Designing a minibinder against a Paenibacillus LytTR family protein

The target is a LytTR family DNA-binding domain-containing protein from Paenibacillus.

Target sequence: MSISIKGNILIVKRKDKIVFVPIERIYFIERQNQKTYIHQENEVTDSRLLLKELFVILPPNFKRLHKSFIVNFKRIQELVPVNDHIFEARYKGGKVALVSKKLCMDMIEGFEQMENGKEEHSN

Starting binder sequence: NKEYLREIAFLQNLIYKTLEKKKAKSKNPAEVDKAIKEAGKKIEKFQKELESGKKTAREVILDLQDIMFDIMDN

Modelled complex:
């Protein structure tokens, strides 16, 4: 099975069709029971592709911060602690992915510095 | 890519930092030292693969993430 990116569109070849997924609409990607689910704004596309196959071609705002998820950091609305080790990454429409706190701590610190600078300058 | 290189450095530091904390709390620090040595061998291998062009930066990031997932599972 092959996968490619052309412009800002992820092209997912399935045995029965070709699915065009605008990258900016992707919330997160989830691996469950030998299937991969690409959660989008209005749609879920499933595939037999591995998370590693998707991760290596996606742009850098896509982070693998949990073994079962690739999250789009540009679309996260909230990071909510569930326990000492895990955030829920919450998206529009009540969609949820999981994020390891350890893997995202440096990103959160850098994100907070970036957000503090933006808030001081933008509003 | 500079952004990827920073992420690689972060993951390498996180791996060692996590294992050193585990060693400080372990009743069997020799087993944790063995894990530190094995992680170092993997990291050196991934760095060589990146330098030779055998792997992309995102592939190395993926490999380092897998090391962290293994540490957190054990």
């Amino acid at each position: 099975m092959s996968i490619s990116i052309k412009g800002n569109i992820l092209i997912v070849k399935r045995k029965d069709k070709i699915v065009f997924v605008p990258i900016e609409r992707i919330y997160f990607i989830e691996r469950q029971n030998q299937k991969t689910y690409i959660h989008q704004e209005n749609e879920v596309t499933d595939s037999r592709l591995l998370l590693k196959e998707l991760f290596v071609i996606l742009p850098p705002n896509f982070k693998r911060l949990h073994k079962s998820f690739i999250v789009n950091f540009k679309r996260i609305q909230e990071l909510v602690p569930v326990n000492d080790h895990i955030f829920e990454a919450r998206y529009k429409g009540g969609k949820v992915a999981l994020v390891s706190k350890k893997l995202c701590m440096d990103m959160i610190e850098g994100f907070e510095q970036m957000e503090n600078g933006k808030e001081e300058h933008s509003n | 890519n500079k952004e990827y290189l920073r992420e690689i450095a972060f993951l390498q530091n996180l791996i060692y930092k996590t294992l050193e904390k585990k060693k400080a709390k372990s009743k069997n620090p020799a087993e944790v030292d063995k894990a530190i040595k094995e992680a170092g061998k993997k990291i050196e291998k991934f760095q060589k693969e990146l330098e030779s062009g055998k792997k992309t930066a995102r592939e190395v990031i993926l490999d380092l993430q897998d090391i962290m997932f293994d540490i957190m599972d054990n």

All structures and binding outcomes here are computer predictions, not measurements.

Q: Binder Leu14 rests on target Leu103. Binder Arg58 hydrogen-bonds to the target backbone at Phe55, Leu58 and Phe62, and binder Phe69 lies against the target's Arg64–Lys67 loop and Leu103. Does Leu14Asn/Arg58Lys/Phe69Tyr give better predicted affinity than the starting design, our first baseline?

A: No, far poorer, and the variant has no reliable docked position. Lysine cannot reproduce arginine's spread of hydrogen bonds, and the other mutations add polarity near a greasy leucine. Any of these could be responsible.

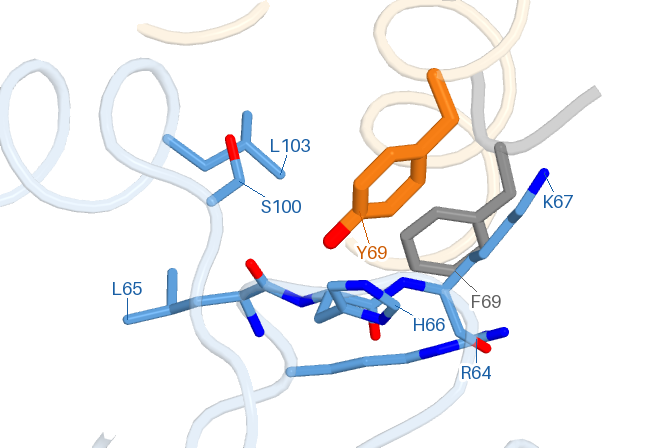
Phe69Tyr beside target Arg64–Lys67, Ser100 and Leu103, with the old side chain gray, the new one orange and target residues blue. Dashes in these pictures mark polar contacts in a single prediction; a bond that most other predictions lack is treated as absent in the text.

Q: On the binder's first helix, Glu7 forms a salt bridge with target Lys63, and Phe10 contacts target Leu103 and Asp106. Should Glu7Gln/Phe10Ile/Phe69Ile be avoided?

A: Yes, predicted binding drops sharply, leaving no credible complex. Removing a charge and two aromatic rings together may strip away too much of the interface.

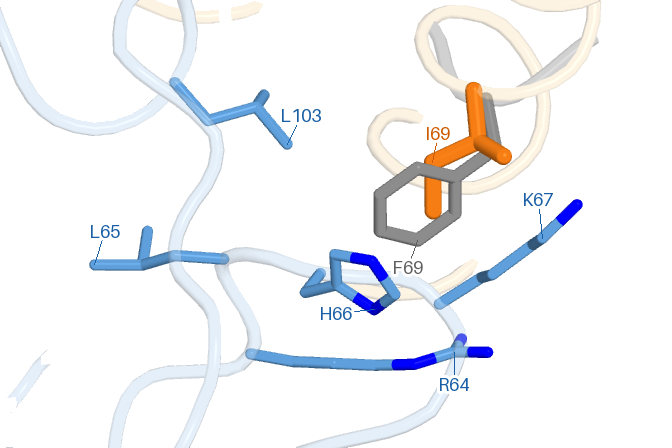
Phe69Ile overlaid on the baseline's pose, with target Arg64–Lys67 and Leu103.

Q: Binder Tyr4 sits against target Pro60, and binder Met72, on the third helix, against target Leu103. How does predicted affinity change with Tyr4Phe/Met72Gln?

A: It falls. Phe4 still meets Pro60, while Gln72 gives up Leu103 for a hydrogen bond to target Ser100. Binder Arg58 also loses its bond to target Phe62. The new polar contact may not repay the lost packing, though neither mutation is tested alone.

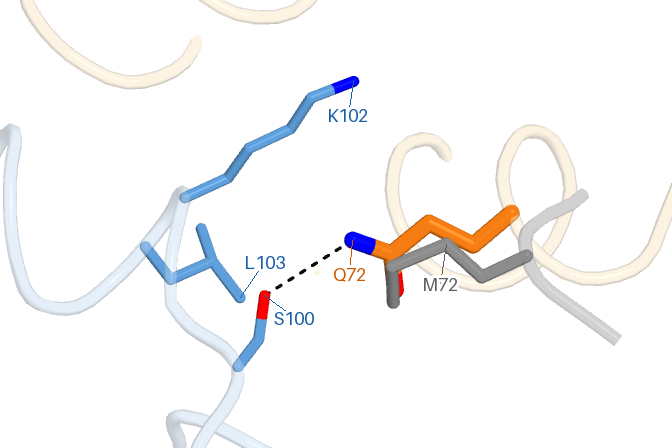
Met72Gln near target Ser100, Lys102 and Leu103.

Q: Binder Glu3 only grazes target Pro60, whereas binder Phe69 covers the Arg64–Lys67 loop. What does Glu3Leu/Phe69Asp predict for target engagement?

A: Probably much weaker engagement, with no dependable binding mode. An acid might seem to suit a loop bearing arginine and lysine, but aspartate offers little of the ring's broad surface. Glu3Leu may contribute too.

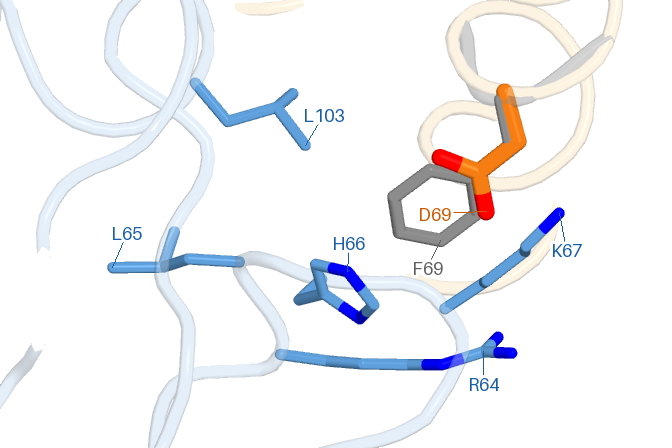
Phe69Asp placed in the baseline's pose, beside target Arg64–Lys67 and Leu103.

Q: Binder Met68 leans on target Leu103. True or false: with Met68Val, the binder is predicted to bind less well than the baseline.

A: True, far less well, and its placement becomes uncertain. This single mutation shows that being hydrophobic is not enough here. Valine probably lacks methionine's reach, and its branched shape is less comfortable in a helix.

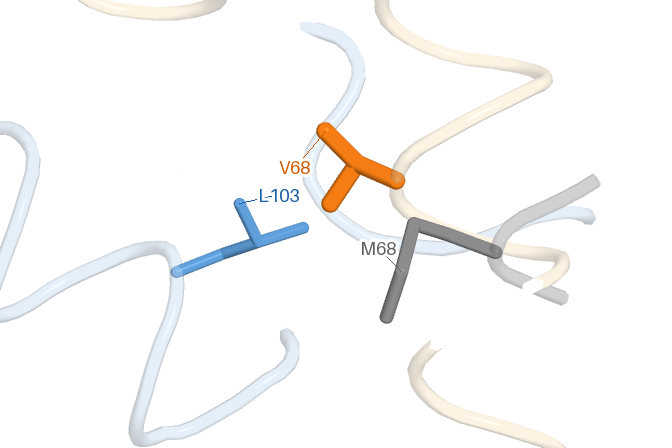
Met68Val opposite target Leu103.

Q: Binder Gln65 lies against target Arg64 and hydrogen-bonds to its backbone, while binder Asp66 forms a salt bridge with the same arginine. Does Gln65Ser/Asp66Asn improve on the baseline's predicted affinity?

A: Yes, affinity is predicted to be better, and this variant becomes the baseline. Ser65 only brushes Arg64, and Asn66 has no stable partner on the target. These reduced contacts do not explain the gain.

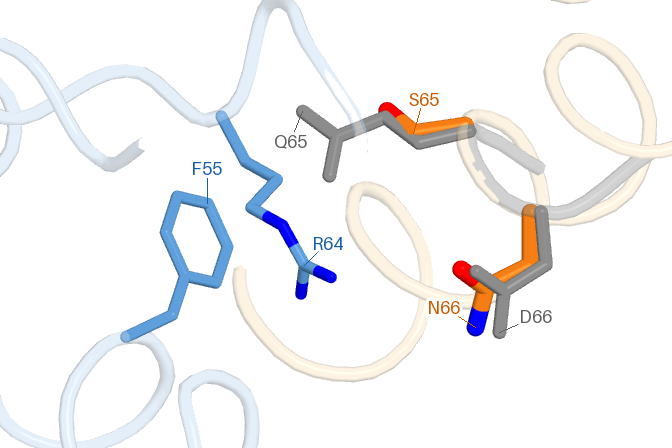
Gln65Ser/Asp66Asn with target Phe55 and Arg64.

Q: In this baseline, binder Arg6 pairs with target Asp106 and binder Asp73 with target Lys67, while binder Ala9 makes no lasting contact. Should Arg6Met/Ala9Lys/Asp73Ala be avoided?

A: Yes, modelled binding drops. Met6 finds target Met114, but Lys9 and Ala73 hold on to nothing, and binder Phe10 shifts from target Leu103 to Met107. The loss of the salt bridges is a plausible cause.

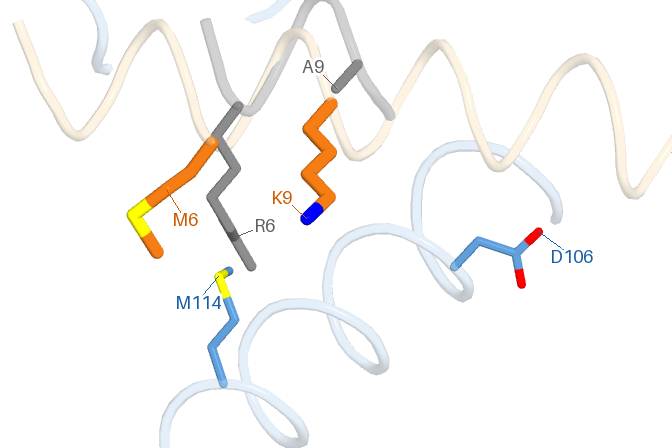
Arg6Met/Ala9Lys with target Asp106 and Met114.

Q: Binder Leu11 skims target Leu103, while binder Arg58 and Phe69 keep their extensive contacts. What happens to predicted affinity with Leu11Phe/Arg58Val/Phe69Tyr?

A: It falls steeply, and no convincing pose emerges. A valine side chain cannot donate the hydrogen bonds that Arg58 gives the target backbone, and the two enlarged side chains may add crowding.

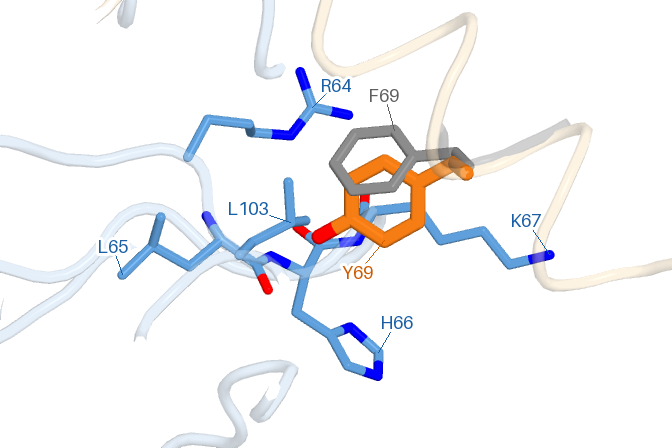
Phe69Tyr superimposed on the baseline's pose, with target Arg64–Lys67 and Leu103.

Q: Binder Leu11 is at the edge of target Leu103, binder Lys17 has no regular target partner, and binder Ile61 contacts target Phe55. Predict the consequence of Leu11Tyr/Lys17Glu/Ile61Leu for engagement.

A: Probably much weaker engagement. Tyr11 hydrogen-bonds to the backbone of target Arg64, Leu61 stays on Phe55, and Glu17 remains free. Binder Phe10 leaves target Leu103, so the bulky tyrosine may be displacing the first helix, but the contacts do not account for so large a loss.

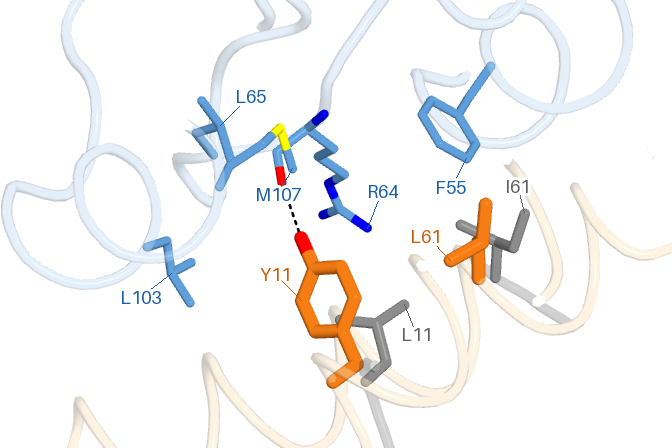
Leu11Tyr/Ile61Leu among target Phe55, Arg64, Leu65, Leu103 and Met107.

Q: Binder Arg6 bridges to target Asp106, and binder Glu59 rests against target Val56. True or false: with Arg6Lys/Glu59Trp, predicted binding no longer matches the baseline's.

A: True, it is predicted to bind less well. Lys6 keeps the charge but loses the bridge, barely reaching target Met105. Trp59 still meets only Val56, so its extra bulk seems to offer little compensation.

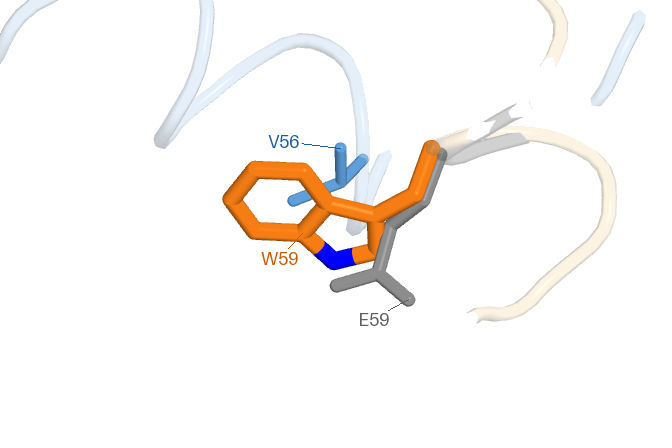
Glu59Trp next to target Val56.

Q: Binder Arg58 and Ile61 both press on target Phe55, and binder Phe69 lies along the Arg64–Lys67 loop. Does Arg58Gly/Ile61Phe/Phe69Tyr give better predicted affinity than the baseline?

A: No, far poorer, with no trustworthy complex. Glycine removes the hydrogen-bonding side chain and may loosen the helix. Every variant that replaces Arg58 also carries Phe69Tyr, so their effects cannot be separated.

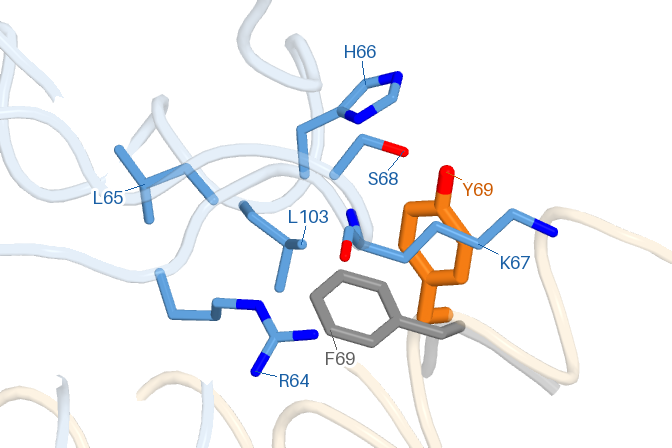
Phe69Tyr set onto the baseline's pose, near target Arg64–Ser68 and Leu103.

Q: In the current baseline, binder Glu3 forms a salt bridge with target Lys63. Should Glu3Leu on its own be avoided?

A: Yes, computed binding drops. Leu3 makes no lasting target contact, and binder Leu62 slips off target Arg64. Leucine apparently gives up a charge pair without finding a hydrophobic partner in return.

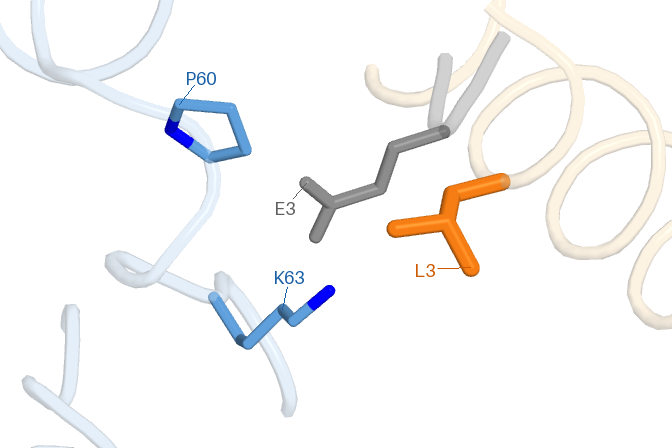
Glu3Leu near target Pro60 and Lys63.

Q: Binder Leu62 sits among target Lys52, Phe55 and Arg64. Describe the change in predicted affinity from Leu62Trp.

A: Predicted affinity rises, and Trp62 joins Ser65 and Asn66 in the baseline. It keeps leucine's partners and also reaches target Leu51. The broad indole ring probably fills this site more fully, and it suits aromatic and positively charged neighbours. The gain comes even though binder Phe10 and Leu14 lose touch with target Leu103.

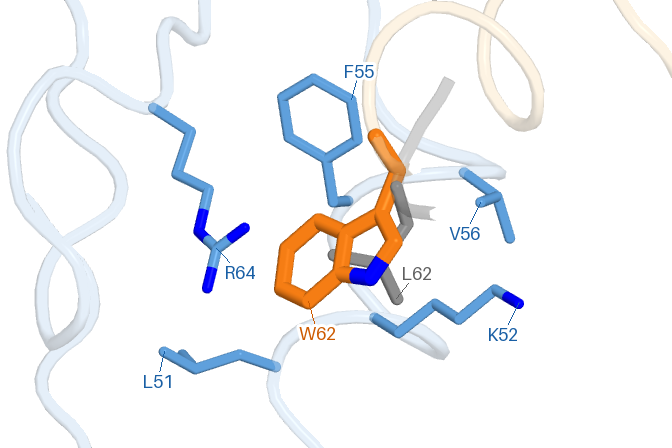
Leu62Trp surrounded by target Leu51, Lys52, Phe55, Val56 and Arg64.

Q: Binder Glu3 now lies against target Pro60 and binder Arg6 against target Met114, with binder Phe69 still spanning the loop. What is the likely effect of Glu3Ala/Arg6Gln/Phe69Leu on engagement?

A: Probably weaker engagement. Gln6 stays on Met114, but Ala3 loses Pro60, and Leu69 misses target Leu65 while keeping the ring's other partners. Smaller side chains at positions 3 and 69 may both leave gaps.

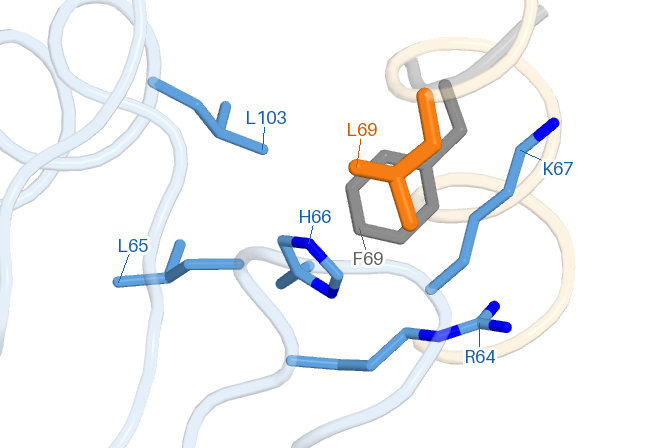
Phe69Leu against target Arg64–Lys67 and Leu103.

Q: Binder Phe69 touches target Arg64, Leu65, His66, Lys67 and Leu103. True or false: with Phe69Ile alone, the binder is expected to bind less well than the baseline.

A: True, predicted binding is weaker. Ile69 retains only Arg64 and Lys67, and binder Asp73 loses its salt bridge to Lys67. This isolates the value of Phe69, whose flat ring probably spans a surface that a compact, branched side chain cannot.

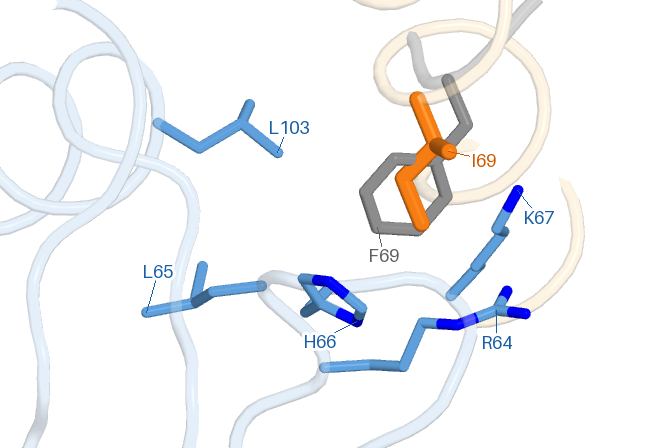
Phe69Ile facing target Arg64–Lys67 and Leu103.

Q: Binder Tyr4 rests on target Pro60, while binder Lys17 and Lys21 have no stable target contacts. Does Tyr4Asp/Lys17Arg/Lys21Glu give better predicted affinity than the baseline?

A: Yes, better predicted affinity, and all three mutations are carried forward. Asp4 stays on Pro60, Arg17 remains free, and Glu21 forms a salt bridge with target Lys102. Binder Phe10 and Leu14 return to target Leu103. The charge reversal at position 21 may hold the first helix in place, although it is not tested separately.

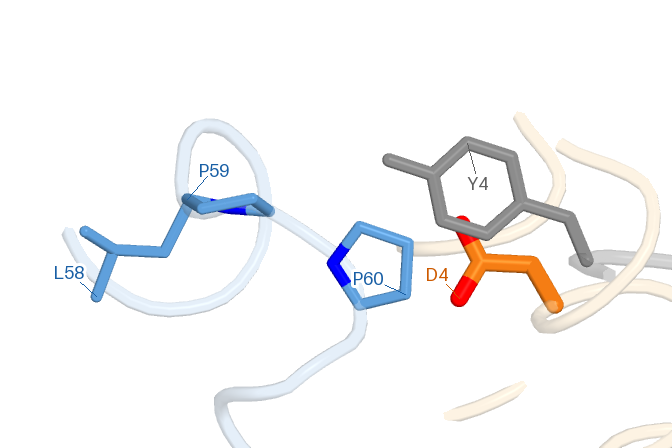
Tyr4Asp beside target Leu58, Pro59 and Pro60.

Q: Binder Phe10 again contacts target Leu103 and Asp106. Should Phe10Met be avoided?

A: Not necessarily; the prediction is about neutral, and the baseline keeps Phe10. Met10 settles against target Met107 and Gly110 instead, so the flexible side chain seems to trade one patch for a comparable one.

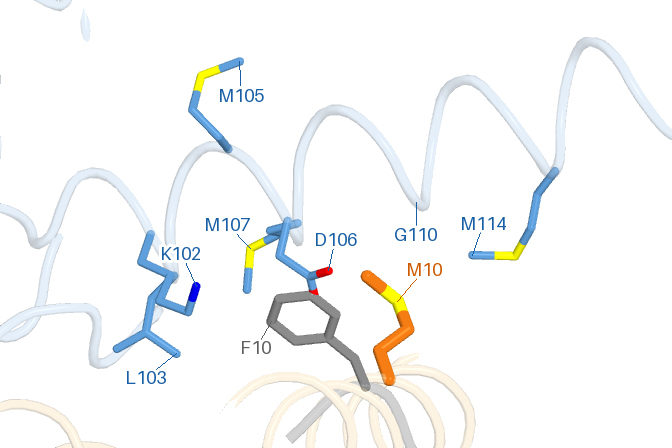
Phe10Met with target Lys102, Leu103, Met105, Asp106, Met107, Gly110 and Met114.

The best design overall carries Tyr4Asp/Lys17Arg/Lys21Glu/Leu62Trp/Gln65Ser/Asp66Asn. It is predicted to bind far better than the starting design, with a confidently modelled interface.

Final binder sequence: NKEDLREIAFLQNLIYRTLEEKKAKSKNPAEVDKAIKEAGKKIEKFQKELESGKKTAREVIWDLSNIMFDIMDN

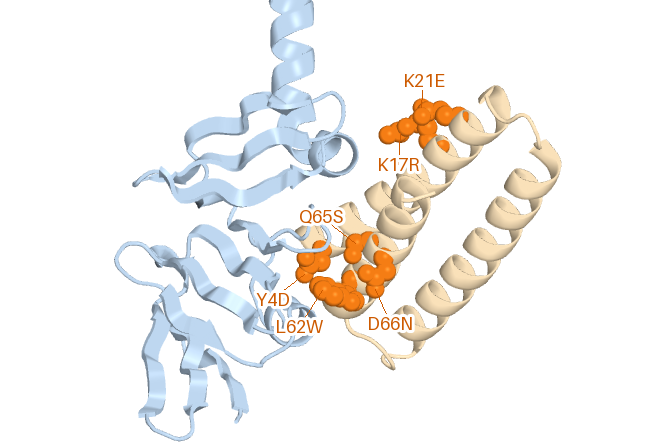
The whole final complex, with the target pale blue, the binder pale orange and side chains that differ from the start as orange spheres.

The predictions favor a binder whose third helix carries large side chains: tryptophan at 62 against target Leu51, Lys52, Phe55 and Arg64, methionine at 68 on target Leu103, and phenylalanine at 69 across the target's Arg64–Lys67 loop. Arg58 appears to anchor the target backbone from Phe55 to Phe62, though it is never changed alone. The small, neutral pair Ser65 and Asn66 is also favored, and both hydrogen-bond to target Arg64 in the final design.

Around this core, the predictions favor acids facing the target's lysines, with binder Glu7 at Lys63, Glu21 at Lys102 and Asp73 at Lys67, though none is tested in isolation. Binder Leu14 and Met72 help cover target Leu103, and position 10 accepts phenylalanine or methionine. The clearest things to avoid, by these predictions, are valine at 68, isoleucine at 69 and leucine in place of Glu3. Every combination that replaces Arg58 or Phe69, or puts an aromatic ring at 11, is also predicted to bind less well.